The binder covered a mostly helical surface of the exodeoxyribonuclease 7 small subunit from Hahellaceae, spanning two helical stretches and the loop between them. It was an antibody Fv, numbered here sequentially along each chain. Every structure and outcome below is a prediction, and none rests on measured binding.

Target: MKLADFENTLQQLEGLVQKLERGDLSLDESLSVYEQGISLSRHCQQALQTAEQKVTLLSREAIAALQKSGDGKVPTPEEEAGR

Starting Fv: VH: DVQLQESGPSLVKPSQTLSLTCSVTGDSFSSRNWSWIRKFPGNRLEYMGFVTKNDEAVYNPSLKSRISITRDTSKNQYYLDLNSVTTEDTATYYCANVGGDYWGQGTLVTVSA VL: DIVLTQSPATLSVTPGNSVSLSCRASQSVPAVLHWYQQKSHESPRLLIKYAKRLASGIPSRFSGSGSGTDFTLSINSVETEDFGMYFCQQDLIIPYTFGGGTKLEIK

This is the structural model for those sequences.
Amino acid sequence: MKLADFENTLQQLEGLVQKLERGDLSLDESLSVYEQGISLSRHCQQALQTAEQKVTLLSREAIAALQKSGDGKVPTPEEEAGR
Amino acid sequence: DVQLQESGPSLVKPSQTLSLTCSVTGDSFSSRNWSWIRKFPGNRLEYMGFVTKNDEAVYNPSLKSRISITRDTSKNQYYLDLNSVTTEDTATYYCANVGGDYWGQGTLVTVSA
Amino acid sequence: DIVLTQSPATLSVTPGNSVSLSCRASQSVPAVLHWYQQKSHESPRLLIKYAKRLASGIPSRFSGSGSGTDFTLSINSVETEDFGMYFCQQDLIIPYTFGGGTKLEIK
């Protein structure tokens, strides 16, 4: 899931939560909205886990770059993003 | 059975405030969320915003600086105020519940000098 | 803003035939998409809610399908009272939006 897709999914989840909180739903409609919310929440959790793994990898690369440079300032992480 | 009726002026001058009232008869006014929707010439519909049963108003961002939606549960009425109107605000204005089950008949408001 | 694109803009049909109307969303709206009918000089009438749930009092010749971005309203055996405008609408993400409509007319 790309970052833009994550933001869109979070926006959808926020919309579903607002519908549940505001009411005007039948019981069947509320259950359907809730089920969709659970599905979107799981997708968000998976995307966050993937992003967390990527950040861990980029942090290891940044530390390695600092160790090779000896004593310089922290390199910008954009050169590491190619992974 | 729930019935909605829009009322207000049919002609408003540019730069004035358009003010409409929706009167709701039947039941459940205080427990429902209520909206304003308008239809422009050319059959384009725009969702303007709504007021919740907790008096929270939610507006279309394109209108946020000009729009106010409020309610009075003692009268079973809710209101639209649209400030600083132009001829582009000429439309048929509808009140409806947020779920879309009940609609008023609509009222044509013309903005003209 | 979520743009809902309806096609075709106009659909000519002989009563008794079946038709399908398309609504495509610019981004996913799961199943939070509704269909309205509006006849000349009348208010909109809710037909289908949440993509496929028939609204109260609506004849079973109307049905809805789809999810995500692609949605369809189907009318089996069109009757003369069915002619008019049809709009899809999403109320998931502010601002809530309508499609541009499909005019169903007699051929």

Binder residues are marked heavy or light, and the rest belong to the target. The light chain initially lay across both helical stretches, from Gln11 to Arg22 and from Asp28 to Gln36, while the heavy chain met Arg22 and the loop residue Asp24. Each mutant was made from, and compared with, the incumbent, the best design up to that point.

## Mutant 1: position 50 in both chains

Heavy Phe50Ala/light Tyr50Arg ranked far lower than the starting design. In CDR-H2, heavy Phe50 had rested against Arg22, and in CDR-L2, light Tyr50 against Lys19, Leu25 and Glu29. The mutant could not be placed reliably. Losing either ring may have been responsible, as may bringing a positive charge near Lys19.

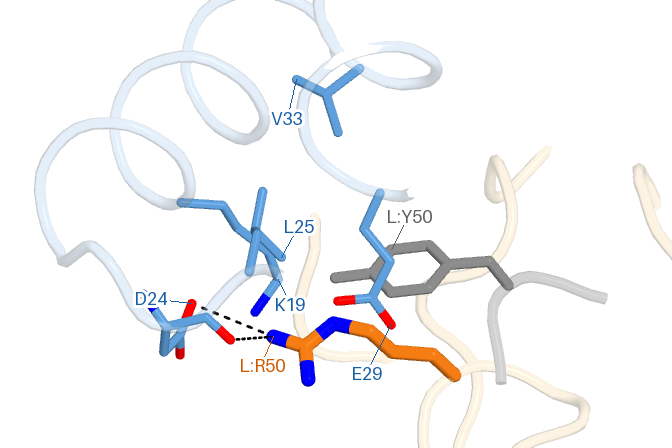
Light Tyr50Arg near Lys19, Leu25 and Glu29, with the old side chain gray, the new one orange and target residues blue. These views use one predicted model apiece and draw its polar contacts as dashes; the description keeps to bonds found in a majority of the models.

## Mutant 2: light 53 and 92

Light Arg53Tyr/Leu92Tyr also ranked far lower. Light Arg53 had lain along Asp28 and Glu29, while light Leu92, in CDR-L3, nestled against Gln12, Gly15 and Leu16. No dependable binding mode emerged. Glycine leaves a shallow hollow on a helix, which may suit leucine better than a bulky ring.

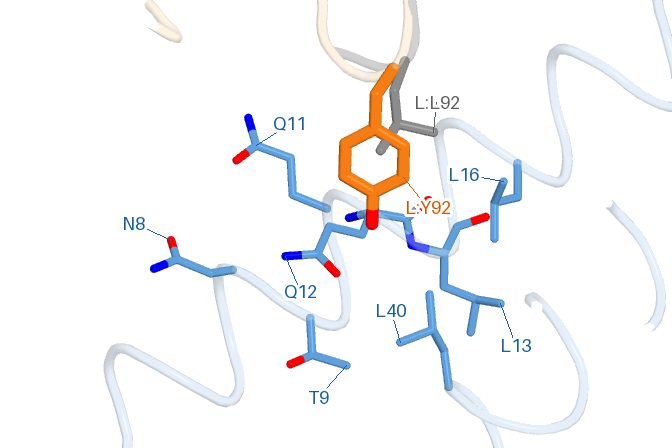
Light Leu92Tyr, overlaid on the earlier pose, near Gln11, Gln12 and Leu16.

## Mutant 3: heavy 58 and light 93

Heavy Val58Pro/light Ile93Val ranked about level with the incumbent. The shorter light Val93 kept the contact with Gln11, and heavy Pro58 grazed Arg22, where valine had made no steady contact. Elsewhere, light Ala31 lost its backbone hydrogen bond to Gln36. Neither change was kept.

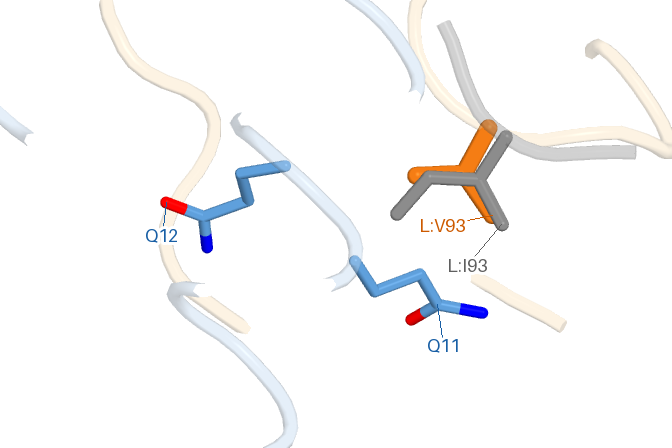
Light Ile93Val beside Gln11 and Gln12.

## Mutant 4: heavy 50 and light 92

With heavy Phe50Asn/light Leu92Ile, the design ranked lower and its placement became uncertain. Asparagine removed the aromatic face next to Arg22. Isoleucine stayed hydrophobic but branches nearer the backbone, so it may have fitted differently over Gly15. The two effects could not be separated.

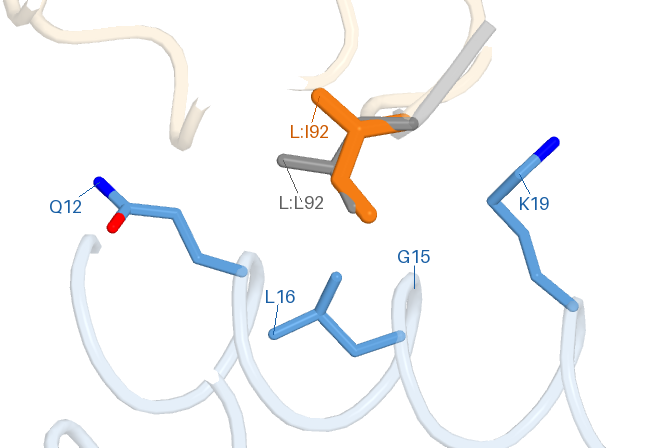
Light Leu92Ile, overlaid on the earlier pose, with Gln12, Gly15, Leu16 and Lys19.

## Mutant 5: light 91

Light Asp91Gly alone ranked far lower. This CDR-L3 aspartate had formed a salt bridge with Lys19, and without it no convincing complex was predicted. The charge pair probably anchored the light chain, although glycine could also have loosened the loop.

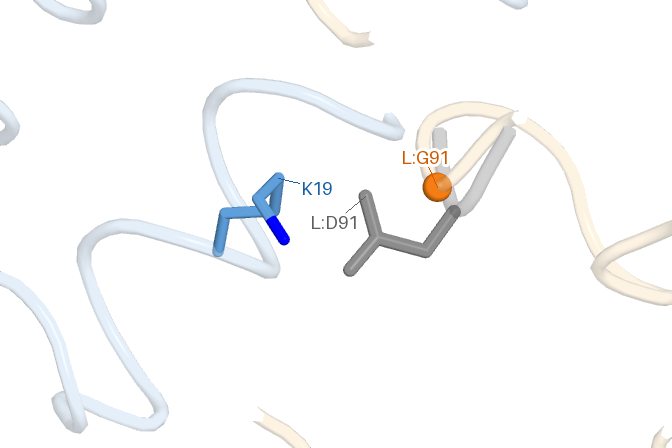
Light Asp91Gly, overlaid on the earlier pose, opposite Lys19.

## Mutant 6: light 30 and 92

A much lower ranking followed light Pro30Ile/Leu92Gln. Light Pro30, in CDR-L1, had touched Gln12 and Gln36, close to the patch under light Leu92. The new contacts could not be read with confidence. A polar amide may have been a poor cover for Leu16, but replacing the proline could have contributed.

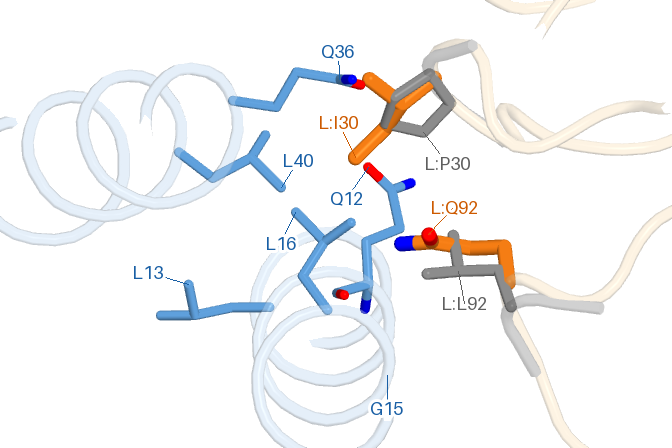
Light Pro30Ile/Leu92Gln, overlaid on the earlier pose, near Gln12, Gly15, Leu16 and Gln36.

## Mutant 7: light 31 and 53

Light Ala31Gln/Arg53Tyr left the ranking essentially unchanged and was not adopted. Light Gln31 retained the backbone hydrogen bond to Gln36, leaned against that residue and hydrogen-bonded to Ser32. Light Tyr53 covered Asp28 and Glu29 as arginine had, and light Tyr50 picked up Val33. The tolerance of light Tyr53 here pointed to light Leu92Tyr as the likelier problem in mutant 2.

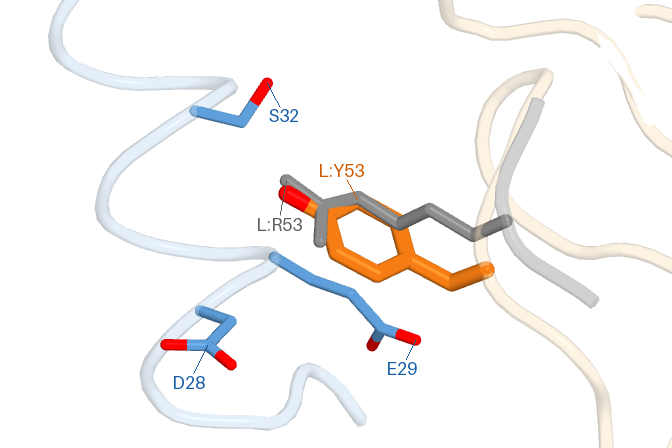
Light Arg53Tyr beside Asp28, Glu29 and Ser32.

## Mutant 8: heavy 33 and light 30

Heavy Asn33Ser/light Pro30Leu ranked higher and became the incumbent. In CDR-H1, heavy Ser33 traded the asparagine's hydrogen bond to Asp24 for one to the backbone of Arg22. Light Leu30 kept Gln12 and exchanged Gln36 for Leu16, a natural hydrophobic partner.

Heavy Arg32 also gained a salt bridge to Asp24 and heavy Val98 met Arg22, while light Ala31 lost its bond to Gln36 and light Tyr50 left Leu25. With so much rearranged, neither change could take sole credit.

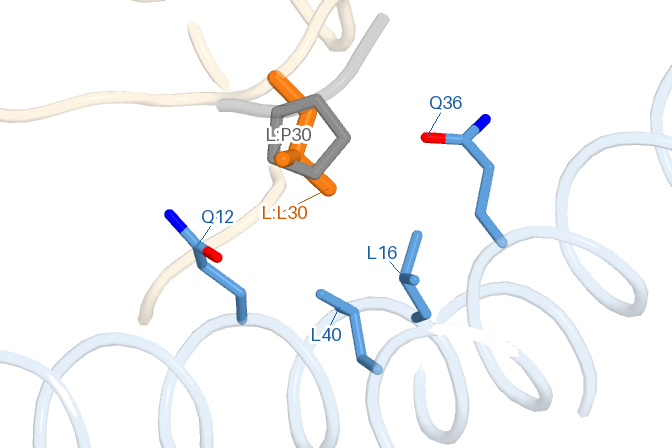
Light Pro30Leu among Gln12, Leu16, Gln36 and Leu40.

## Mutant 9: heavy 99, light 53 and 93

The combination heavy Gly99Met/light Arg53Asn/Ile93Arg ranked lower. Heavy Met99, in CDR-H3, reached Asp24 and Leu25, where glycine had only brushed Asp24. Light Arg93 kept the contact with Gln11 and added hydrogen bonds to it and Asn8. However, light Asn53 made no steady contact, whereas arginine had by now paired with Asp28, and heavy Arg32 lost Asp24. Those losses may have outweighed the gains.

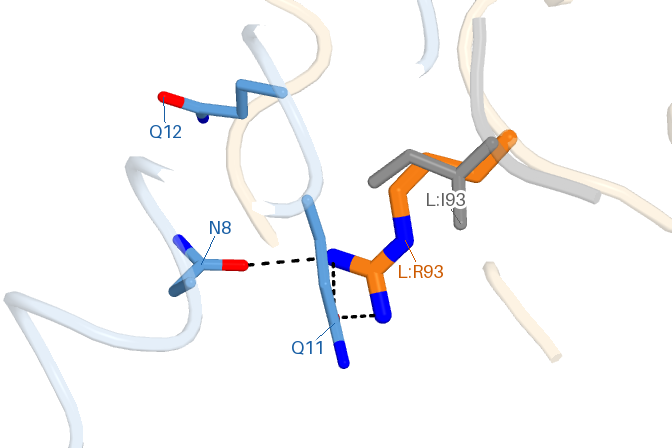
Light Ile93Arg beside Asn8, Gln11 and Gln12.

## Mutant 10: heavy 52, light 49 and 92

Heavy Thr52Gln/light Lys49His/Leu92Arg ranked far below the incumbent, with no trustworthy placement. Heavy Thr52 had touched Arg22, and the framework residue light Lys49 had formed a salt bridge with Glu29. Mostly neutral histidine would hardly sustain that pairing, and arginine put a charge where leucine had covered Gly15 and Leu16. Any of these changes could have hurt.

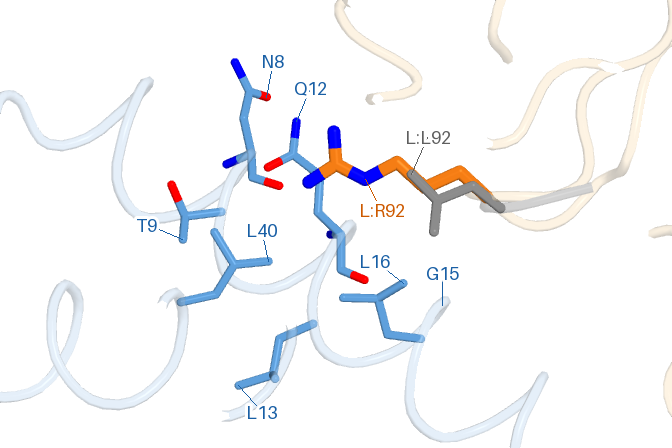
Light Leu92Arg, overlaid on the earlier pose, near Gln12, Gly15 and Leu16.

## Mutant 11: light 92 and 96

Light Leu92Phe/Tyr96Gly likewise ranked far lower. Light Tyr96 had both hydrogen-bonded to Arg22 and lain against it. The model did not settle on a complex, perhaps because CDR-L3 gained bulk over Gly15 while losing a whole ring beside Arg22.

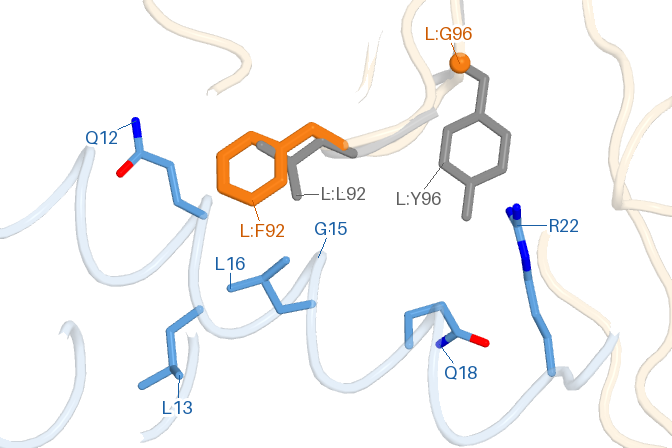
Light Leu92Phe/Tyr96Gly, overlaid on the earlier pose, with Gln12, Gly15, Leu16 and Arg22.

## Mutant 12: heavy 50 and light 92 revisited

For heavy Phe50Leu/light Leu92His, the ranking was much lower and the docking unresolved. Heavy Phe50 had been contacting Gln18 and Arg22, and leucine lacks the flat face that an arginine can stack against. Histidine, meanwhile, offered a polar ring to the Gly15 and Leu16 patch. Either mismatch was plausible.

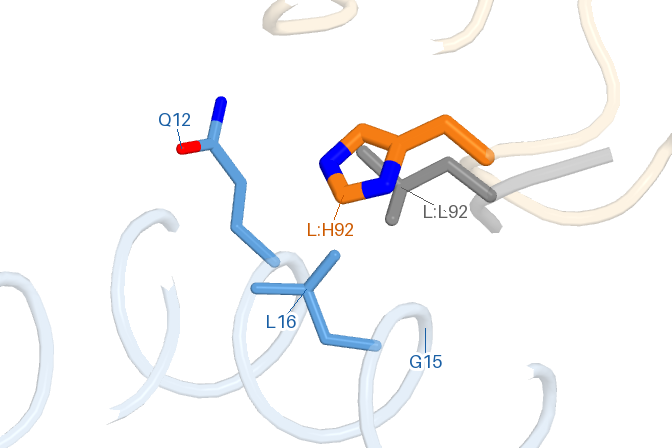
Light Leu92His with Gln12, Gly15 and Leu16.

## Mutant 13: light 53

Light Arg53Met ranked higher on its own and was carried forward. Methionine gave up the salt bridge to Asp28 and lay along Asp28 and Glu29. Given the tolerated tyrosine and the disengaged asparagine, reach seemed to matter more here than charge.

The heavy chain shifted too, which may have contributed. Heavy Ser33 moved its hydrogen bonding from the Arg22 backbone to Asp24, heavy Lys53 took over that backbone, and heavy Arg32 released Asp24.

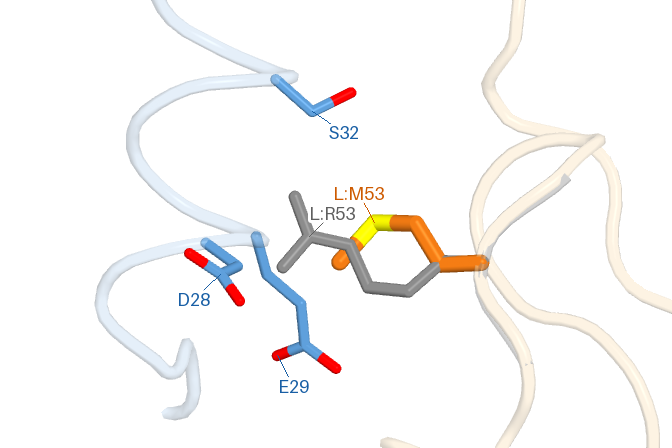
Light Arg53Met, with the old binder overlaid on the new pose, beside Asp28, Glu29 and Ser32.

## Mutant 14: heavy 99 and light 31

Heavy Gly99Thr/light Ala31Lys ranked higher still, and both changes stayed. Heavy Thr99 settled against Asp24, where glycine had no steady contact. Light Lys31 preserved the backbone bond to Gln36, which had returned, and added side-chain contact, while heavy Lys53 lost its bond to Arg22. Extra coverage may have helped, although light Gln31 had made similar contact in a mutant that did not advance.

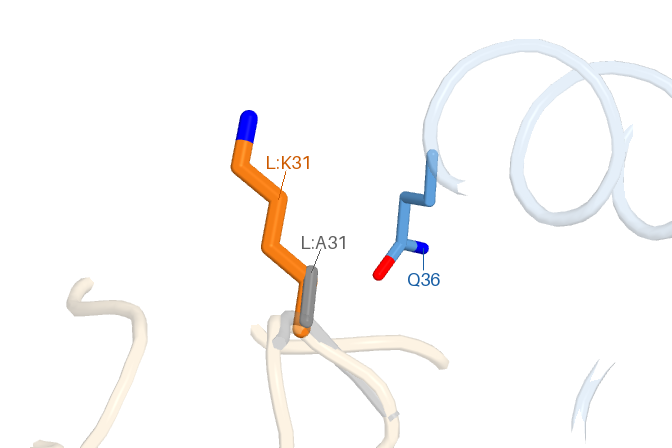
Light Ala31Lys beside Gln36.

## Mutant 15: heavy 98, light 50 and 96

The next mutant, heavy Val98Leu/light Tyr50Leu/Tyr96Phe, ranked higher and replaced the incumbent. Heavy Leu98 pressed against Asp24, where valine had only skimmed it and Arg22. Light Leu50 kept Glu29 and Val33 but lost the tyrosine's contact and hydrogen bond with Lys19. Light Phe96, lacking the hydroxyl that had bonded to Arg22, only grazed it. Those hydrogen bonds appeared dispensable, but the contacts did not clearly explain the gain.

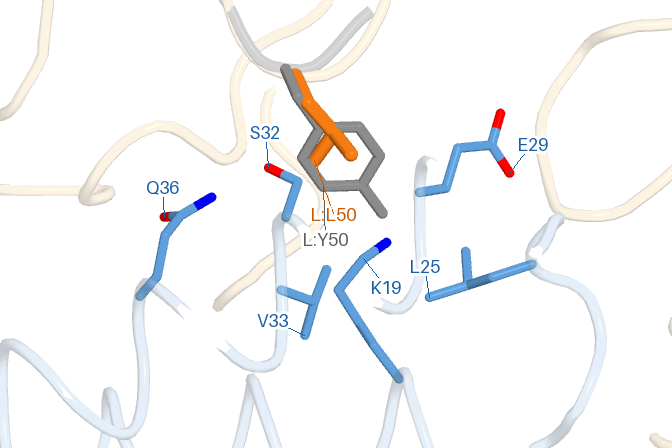
Light Tyr50Leu near Lys19, Glu29 and Val33.

## Mutant 16: heavy 30 and 58, light 50

Heavy Ser30Ala/Val58Ser/light Leu50Tyr ranked much the same and was set aside. Neither heavy position made steady contact before or after. Light Tyr50 recovered its hydrogen bond and contact with Lys19 while keeping Glu29 and Val33. Either side chain therefore seemed acceptable, hinting that the previous gain came from heavy Leu98, light Phe96 or both.

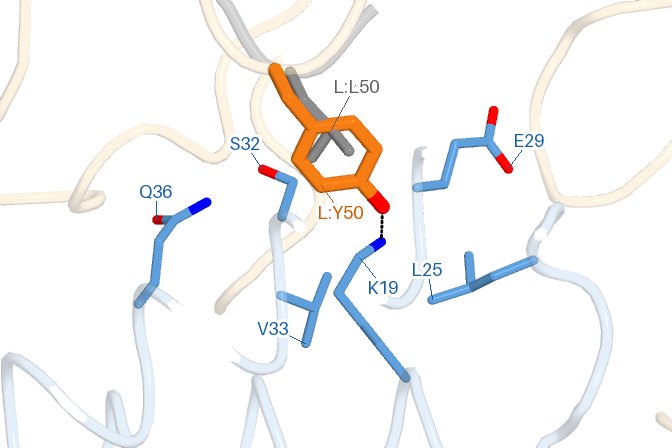
Light Leu50Tyr near Lys19, Glu29 and Val33.

## The final design and the target's preferences

Mutant 15 was the best overall, carrying heavy Asn33Ser/Val98Leu/Gly99Thr and light Pro30Leu/Ala31Lys/Tyr50Leu/Arg53Met/Tyr96Phe. It ranked far higher than the start, with a moderately confident predicted interface.

Final Fv: VH: DVQLQESGPSLVKPSQTLSLTCSVTGDSFSSRSWSWIRKFPGNRLEYMGFVTKNDEAVYNPSLKSRISITRDTSKNQYYLDLNSVTTEDTATYYCANLTGDYWGQGTLVTVSA VL: DIVLTQSPATLSVTPGNSVSLSCRASQSVLKVLHWYQQKSHESPRLLIKLAKMLASGIPSRFSGSGSGTDFTLSINSVETEDFGMYFCQQDLIIPFTFGGGTKLEIK

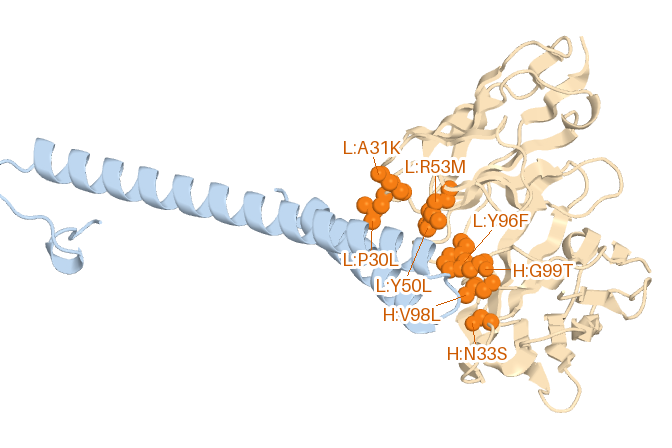
The final complex, with the target pale blue, the binder pale orange and the side chains that differ from the start as orange spheres.

The predictions favored an acidic light Asp91 opposite Lys19, the best-isolated requirement, and leucines at light 30 and 92 over the Gln12 and Leu16 patch. Around Asp28, Glu29 and Val33, they favored a long, uncharged light Met53 and either leucine or tyrosine at light 50, with light Lys49 retained to pair with Glu29. Light Lys31 met Gln36 through both backbone and side chain. On the heavy side, the preferred arrangement kept aromatic Phe50 against Arg22, with a small hydrogen-bonding Ser33 and the added bulk of Leu98 and Thr99 around Asp24.

The predictions argued against removing light Asp91 and, more tentatively, against a short polar residue at light 53. Every mutant replacing light Leu92 or heavy Phe50 also ranked lower, so both look worth keeping, although neither was ever changed alone.